The target is a YceI family protein from Streptosporangiaceae. Its site comprises a stretch of β-strand, a helical leucine and neighboring loops that mix nonpolar and charged side chains.

Target sequence: MDDYLIDPGRSTIRFRTRALFGLLPVRGTFMIGRGTISVRDPLEDSSVVVQIPAGTFTSGLRMRDRHVRAADFLDVHSHPTMSFRGRLPEQGQAPTALHGHLTVREVGRPLSLALLSVTSTDTLLTADATATIDRYAFGLTKGRCMAARHLKIAIQIVATRNT

The binder is a nanobody with this starting sequence: QVQLQESGGGLVQAGGSLRLSCAASGSVSDLYRMGWYRQAPGKEREFVATITDRGSTNYADSVKGRFTISRDNAKNTVYLQMNSLKPEDTAVYYCAVVGRRVGGRISFNLYWGQGTQVTVSS

Both chains are numbered sequentially, without an antibody numbering scheme. All structures and outcomes here are computed predictions, not measurements. Each variant is built on the best design so far, called the parent sequence.

The first variant combines G104S, N109P and L110F in CDR3, the binder's third recognition loop. Gly104 grazes target Asp41, and Asn109 hydrogen-bonds to the backbone of target Ser120. Leu110 rests against target Leu115 and Val118, sharing a backbone hydrogen bond with the latter. This binder is predicted to greatly underperform the parent sequence. No reliable pose emerges, and no single mutation can be blamed.

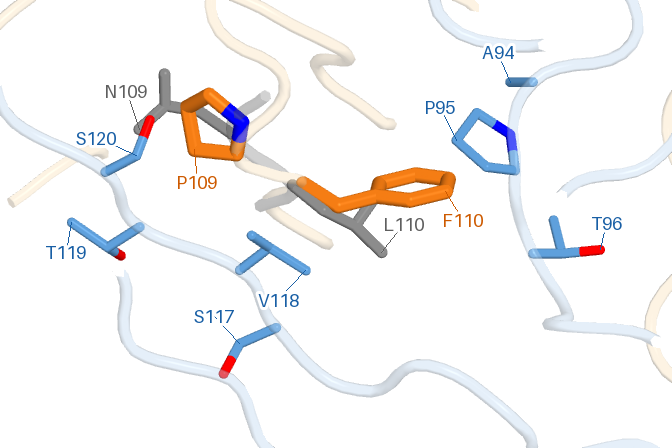
L110F and N109P overlaid on the parent pose near target Val118 and Ser120, with old side chains gray, new ones orange and target residues blue. Only one of the repeated predictions is pictured each time, with dashes for its possible hydrogen bonds; some don't hold up in repeat predictions, and the text doesn't count them.

L110P alone replaces the leucine lying against target Leu115 and Val118. For this variant, the predicted strength of binding shrinks sharply. Its placement is uncertain, plausibly because proline, lacking an amide hydrogen, pairs poorly with a strand.

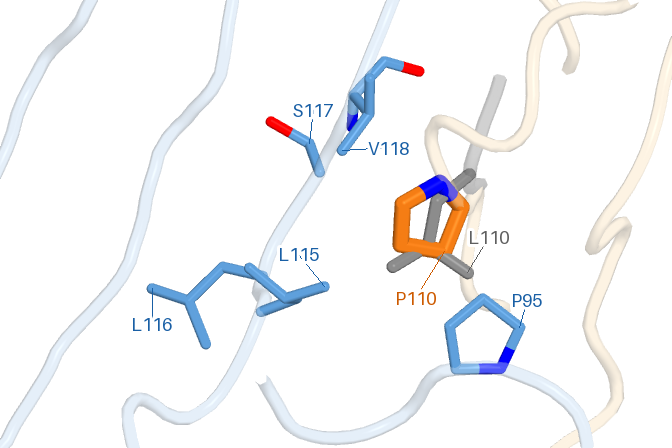
L110P overlaid on the parent pose near target Leu115 and Val118.

N109K replaces the asparagine bonded to target Ser120. In this binder, the mutation reduces modelled binding. Lys109 contacts and hydrogen-bonds to target Thr119 instead. Despite gains elsewhere, binder Leu110 loses its backbone bond and binder Phe108 leaves target Val39 and Leu88, suggesting that CDR3 sits less snugly.

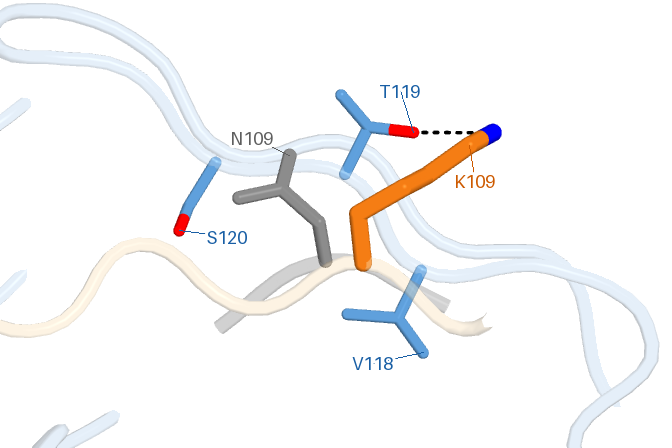
N109K beside target Val118, Thr119 and Ser120.

The next variant carries R33K in CDR1 with R105Y and Y111I in CDR3. Arg33 and Arg105 form salt bridges to target Glu44 and Asp2, respectively, while Tyr111 skims the target strand. Relative to the parent sequence, predicted affinity falls steeply. No dependable pose results; weakened charge pairing is one possible cause.

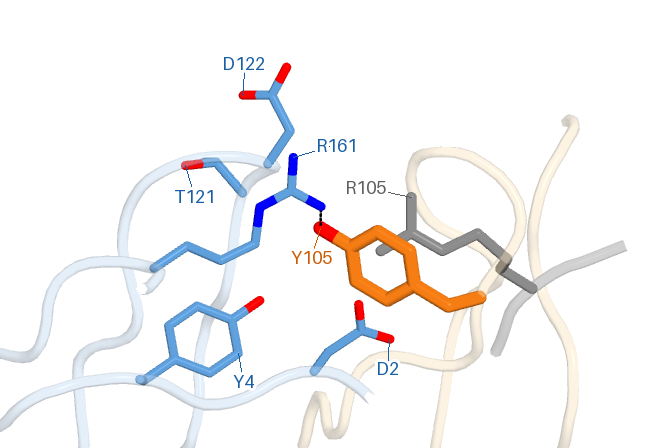
R105Y near target Asp2, Tyr4 and Arg161.

A96P and R100L alter CDR3 residues with no steady target contact. This binder is predicted to outbind the parent sequence, and both mutations are carried forward. Pro96 meets target Thr96, as do binder Tyr37 and Leu110, while binder Tyr32 hydrogen-bonds to target Glu44. Leu100 makes no lasting contact. A closer fit around target Thr96 may explain the gain, though neither mutation is tested alone.

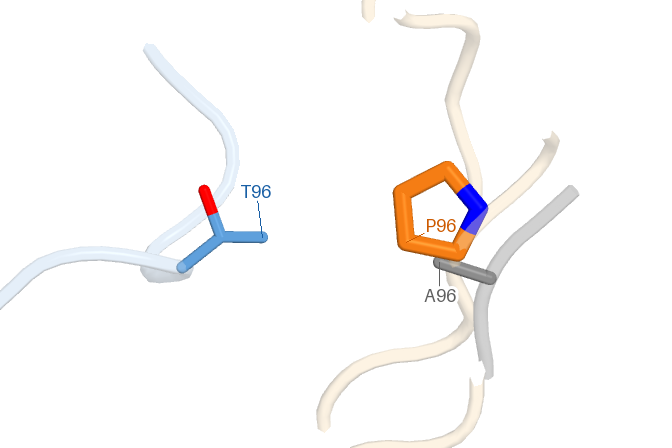
A96P beside target Thr96.

R33L removes an arginine that pairs with target Glu44 and leans on target Ala94 and Pro95. The predicted strength of binding shrinks. Leu33 keeps only the Ala94 contact, and binder Tyr32 also releases target Glu44, so the lost polar interactions probably outweigh the gains elsewhere.

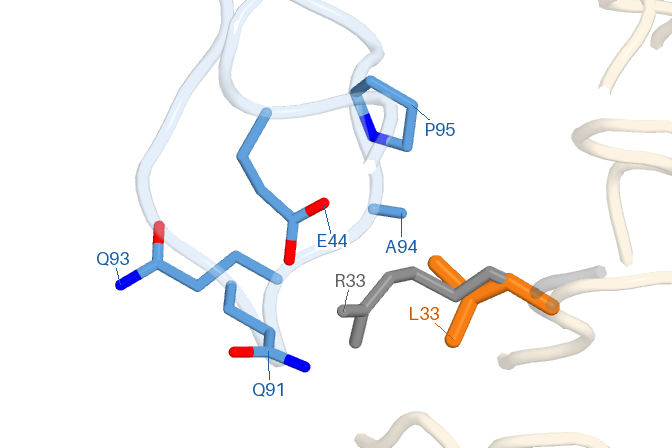
R33L near target Glu44, Ala94 and Pro95.

R33L returns alongside T50L in CDR2 and V102R in CDR3. Arg33 bridges to target Glu44, Thr50 only brushes target Gly92 through Ala94, and Val102 has no steady partner. Together the mutations greatly boost predicted binding, and this variant becomes the parent sequence.

Leu33 touches target Ala94, Leu50 covers target Gln93 and Ala94, and Arg102 forms a salt bridge with target Asp41. Binder Arg101 switches from that aspartate to target Asp122, while binder Leu100 reaches target Leu43. Added packing and charge pairing probably help. Because R33L alone is unfavorable, the gain appears to need one or both of its companions.

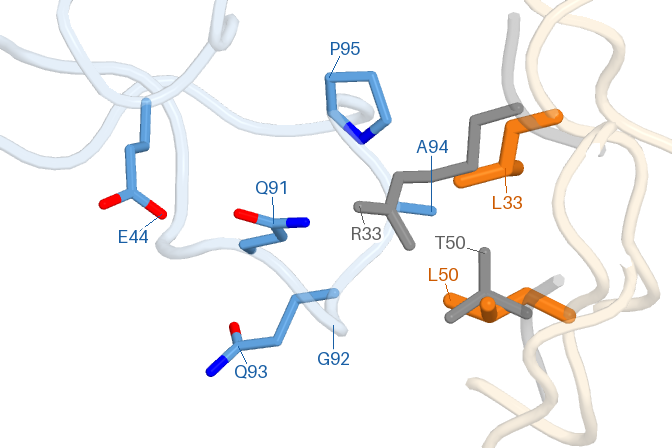
R33L and T50L near target Glu44, Gln93 and Ala94.

L50P and I106V change the leucine on target Gln93 and Ala94 and a CDR3 isoleucine on target Val39 and Arg40. Against the parent sequence, they lower predicted affinity substantially. The pose shifts, placing Pro50 on target Gly92 and Val106 on target Asp41 and Leu43, and binder Arg101 returns to target Asp41. The smaller side chains may fail to support the previous arrangement.

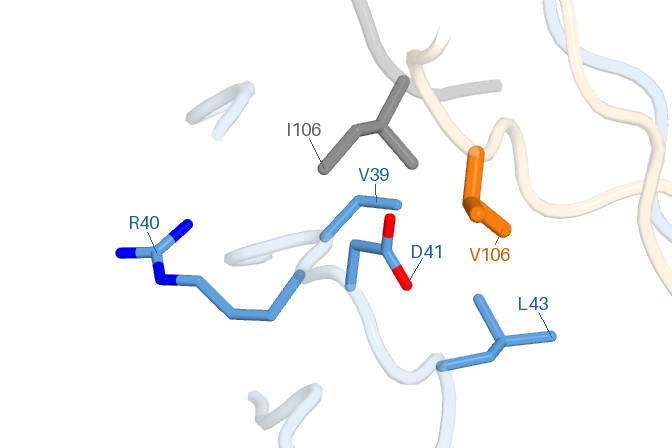
I106V among target Val39, Arg40, Asp41 and Leu43.

Y32L and N58L replace a CDR1 tyrosine resting on target Leu43 and a CDR2 asparagine bonded to the backbone of target Gly92. This binder is expected to fall far short of the parent sequence. It has no reliable pose. Leucine supplies neither an aromatic ring nor a side-chain hydrogen bond, and either loss could matter.

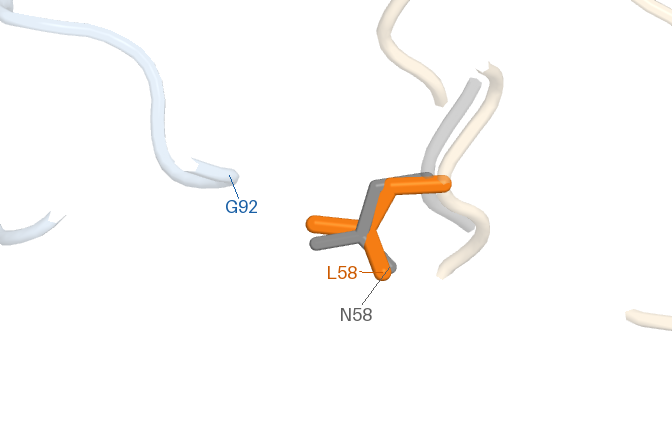
N58L overlaid on the parent pose beside target Gly92.

Another variant combines L33I, F108Y and L110V. Leu33 touches target Ala94; Phe108 nestles among target Leu43, Leu88, Pro95 and Val118; and Leu110 meets target Thr96, Leu115 and Val118. Computed binding strength shrinks markedly. Ile33 loses steady contact, Tyr108 retains only target Leu43, and Val110 merely grazes the surface. A hydroxyl may suit this nonpolar patch poorly, and valine may be too short, but the effects are not separated.

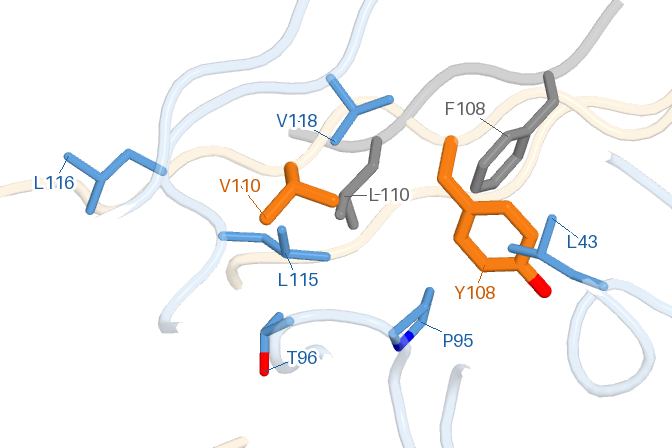
F108Y and L110V near target Leu43, Pro95 and Val118, with the parent overlaid on the new pose.

V98I, R101Y and I106D all lie in CDR3. Val98 contacts target Pro95, Arg101 pairs with target Asp122, and Ile106 lies against target Val39 and Arg40. The mutations strongly reduce predicted binding. The pose is unresolved, but losing a salt bridge and putting charge at a packing position are plausible costs.

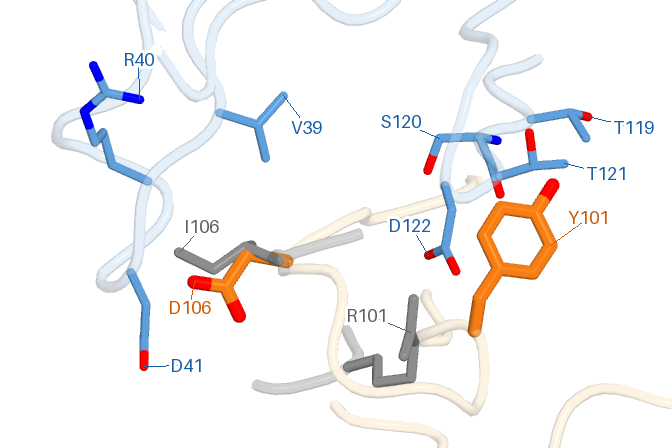
I106D and R101Y overlaid on the parent pose near target Val39, Arg40 and Asp122.

V98Y, R102F and I106R change the same valine and isoleucine, plus the arginine paired with target Asp41. With the parent sequence as the baseline, expected affinity drops sharply. No convincing complex emerges; crowding and the missing salt bridge may both contribute.

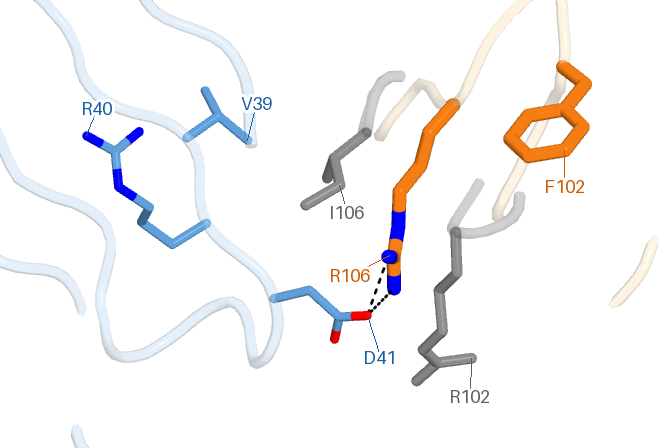
I106R and R102F near target Val39, Arg40 and Asp41.

R105D and F108L replace an arginine lying against the like-charged target Arg161 and the phenylalanine in the nonpolar patch. This binder is predicted to underperform the parent sequence by a wide margin. Its placement is uncertain. Reversing the charge looks helpful, but target Asp2 and Asp122 could repel an aspartate, and leucine may underfill the patch.

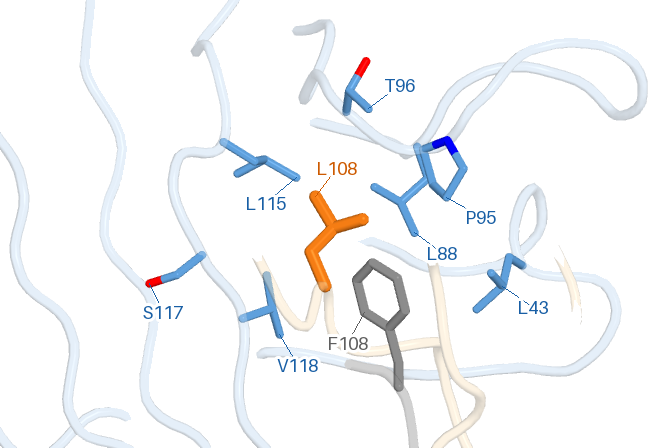
F108L overlaid on the parent pose among target Leu43, Leu88, Pro95 and Val118.

S107T adds a methyl group to a CDR3 serine that lightly touches target Ser120. The predicted strength of binding grows, and the mutation joins the parent sequence. Thr107 settles against target Thr121, while binder Arg105 gains contact with target Asp122 and a hydrogen bond to the backbone of target Asn162. Threonine probably adds packing while favoring an extended backbone.

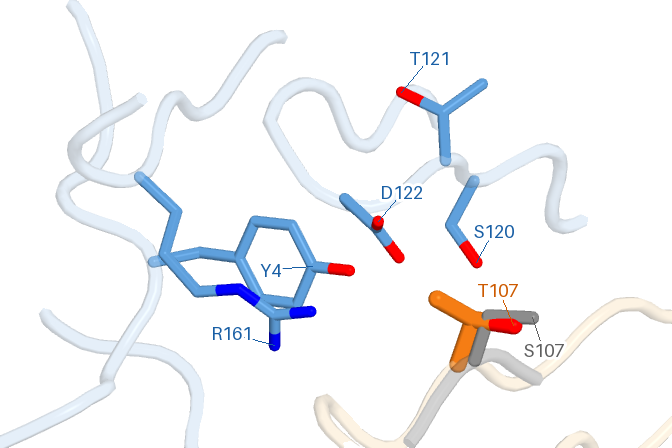
S107T near target Ser120, Thr121 and Asp122.

N109L exchanges the asparagine bonded to target Ser120 for a similarly sized nonpolar residue. The mutation greatly reduces modelled binding. Leu109 scarcely reaches target Val118 and Thr119, and binder Leu33 and Leu100 lose their packing. Lysine and proline also remove this side-chain amide, suggesting that its hydrogen bond helps position CDR3.

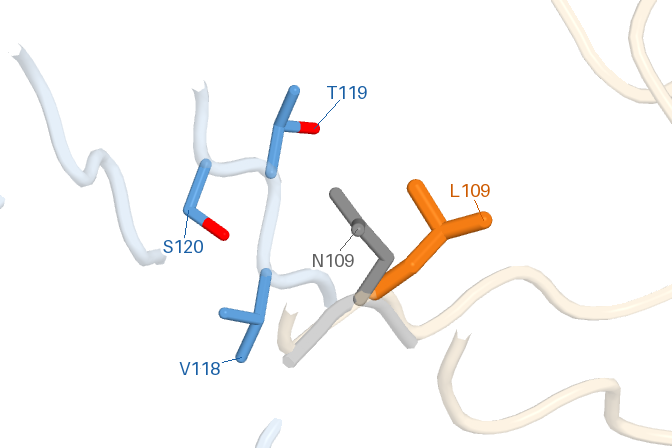
N109L beside target Val118, Thr119 and Ser120.

L110I moves the branch point of the side chain touching target Thr96, Leu115 and Val118. Compared with the parent sequence, it lowers predicted affinity severely. Ile110 nevertheless keeps those partners and the backbone bond. Binder Leu33, Tyr37 and Trp112 lose some packing, but the contacts do not readily explain so large a drop.

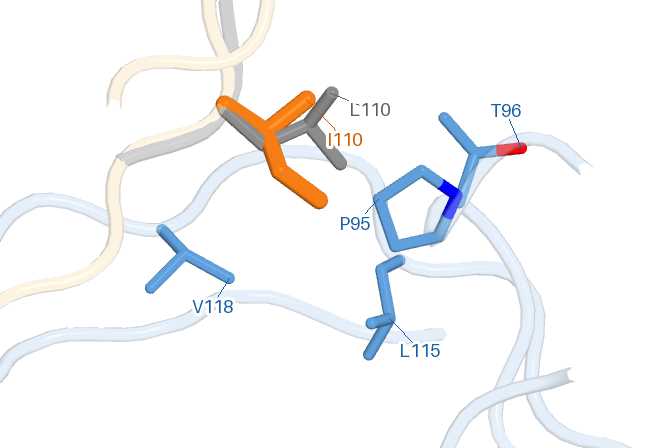
L110I near target Thr96, Leu115 and Val118.

The best design overall carries R33L, T50L, A96P, R100L, V102R and S107T, and is predicted to bind far better than the starting nanobody.

Final sequence: QVQLQESGGGLVQAGGSLRLSCAASGSVSDLYLMGWYRQAPGKEREFVALITDRGSTNYADSVKGRFTISRDNAKNTVYLQMNSLKPEDTAVYYCPVVGLRRGGRITFNLYWGQGTQVTVSS

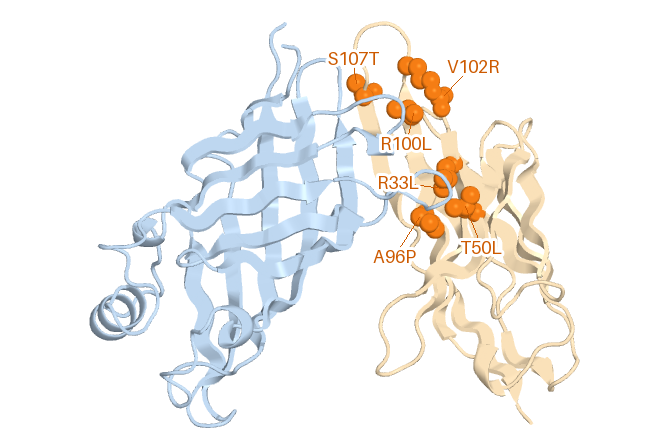
The final complex, with the target pale blue, the binder pale orange and side chains that differ from the start as orange spheres.

Against this target, the predictions favor a CDR3 lying along the strand from target Leu115 to Ser120. The binder's core contacts come from aromatic Phe108 in the nonpolar patch, the Asn109 amide bonded to the target backbone, and Leu110, for which even isoleucine is a poor substitute. Nonpolar Ile106 and β-branched Thr107 extend this binder surface.

Around that core, they favor binder Arg101 and Arg102 opposite target Asp122 and Asp41, and nonpolar binder residues at 33, 50, 96 and 98 along the target loop from Gln93 to Thr96, although this support comes from combined mutations. They disfavor proline at binder position 110, loss of the amide at 109, and R33L on its own. Every combination that replaces binder Ile106 or Phe108, or Tyr32 together with Asn58, is also predicted to bind far more weakly.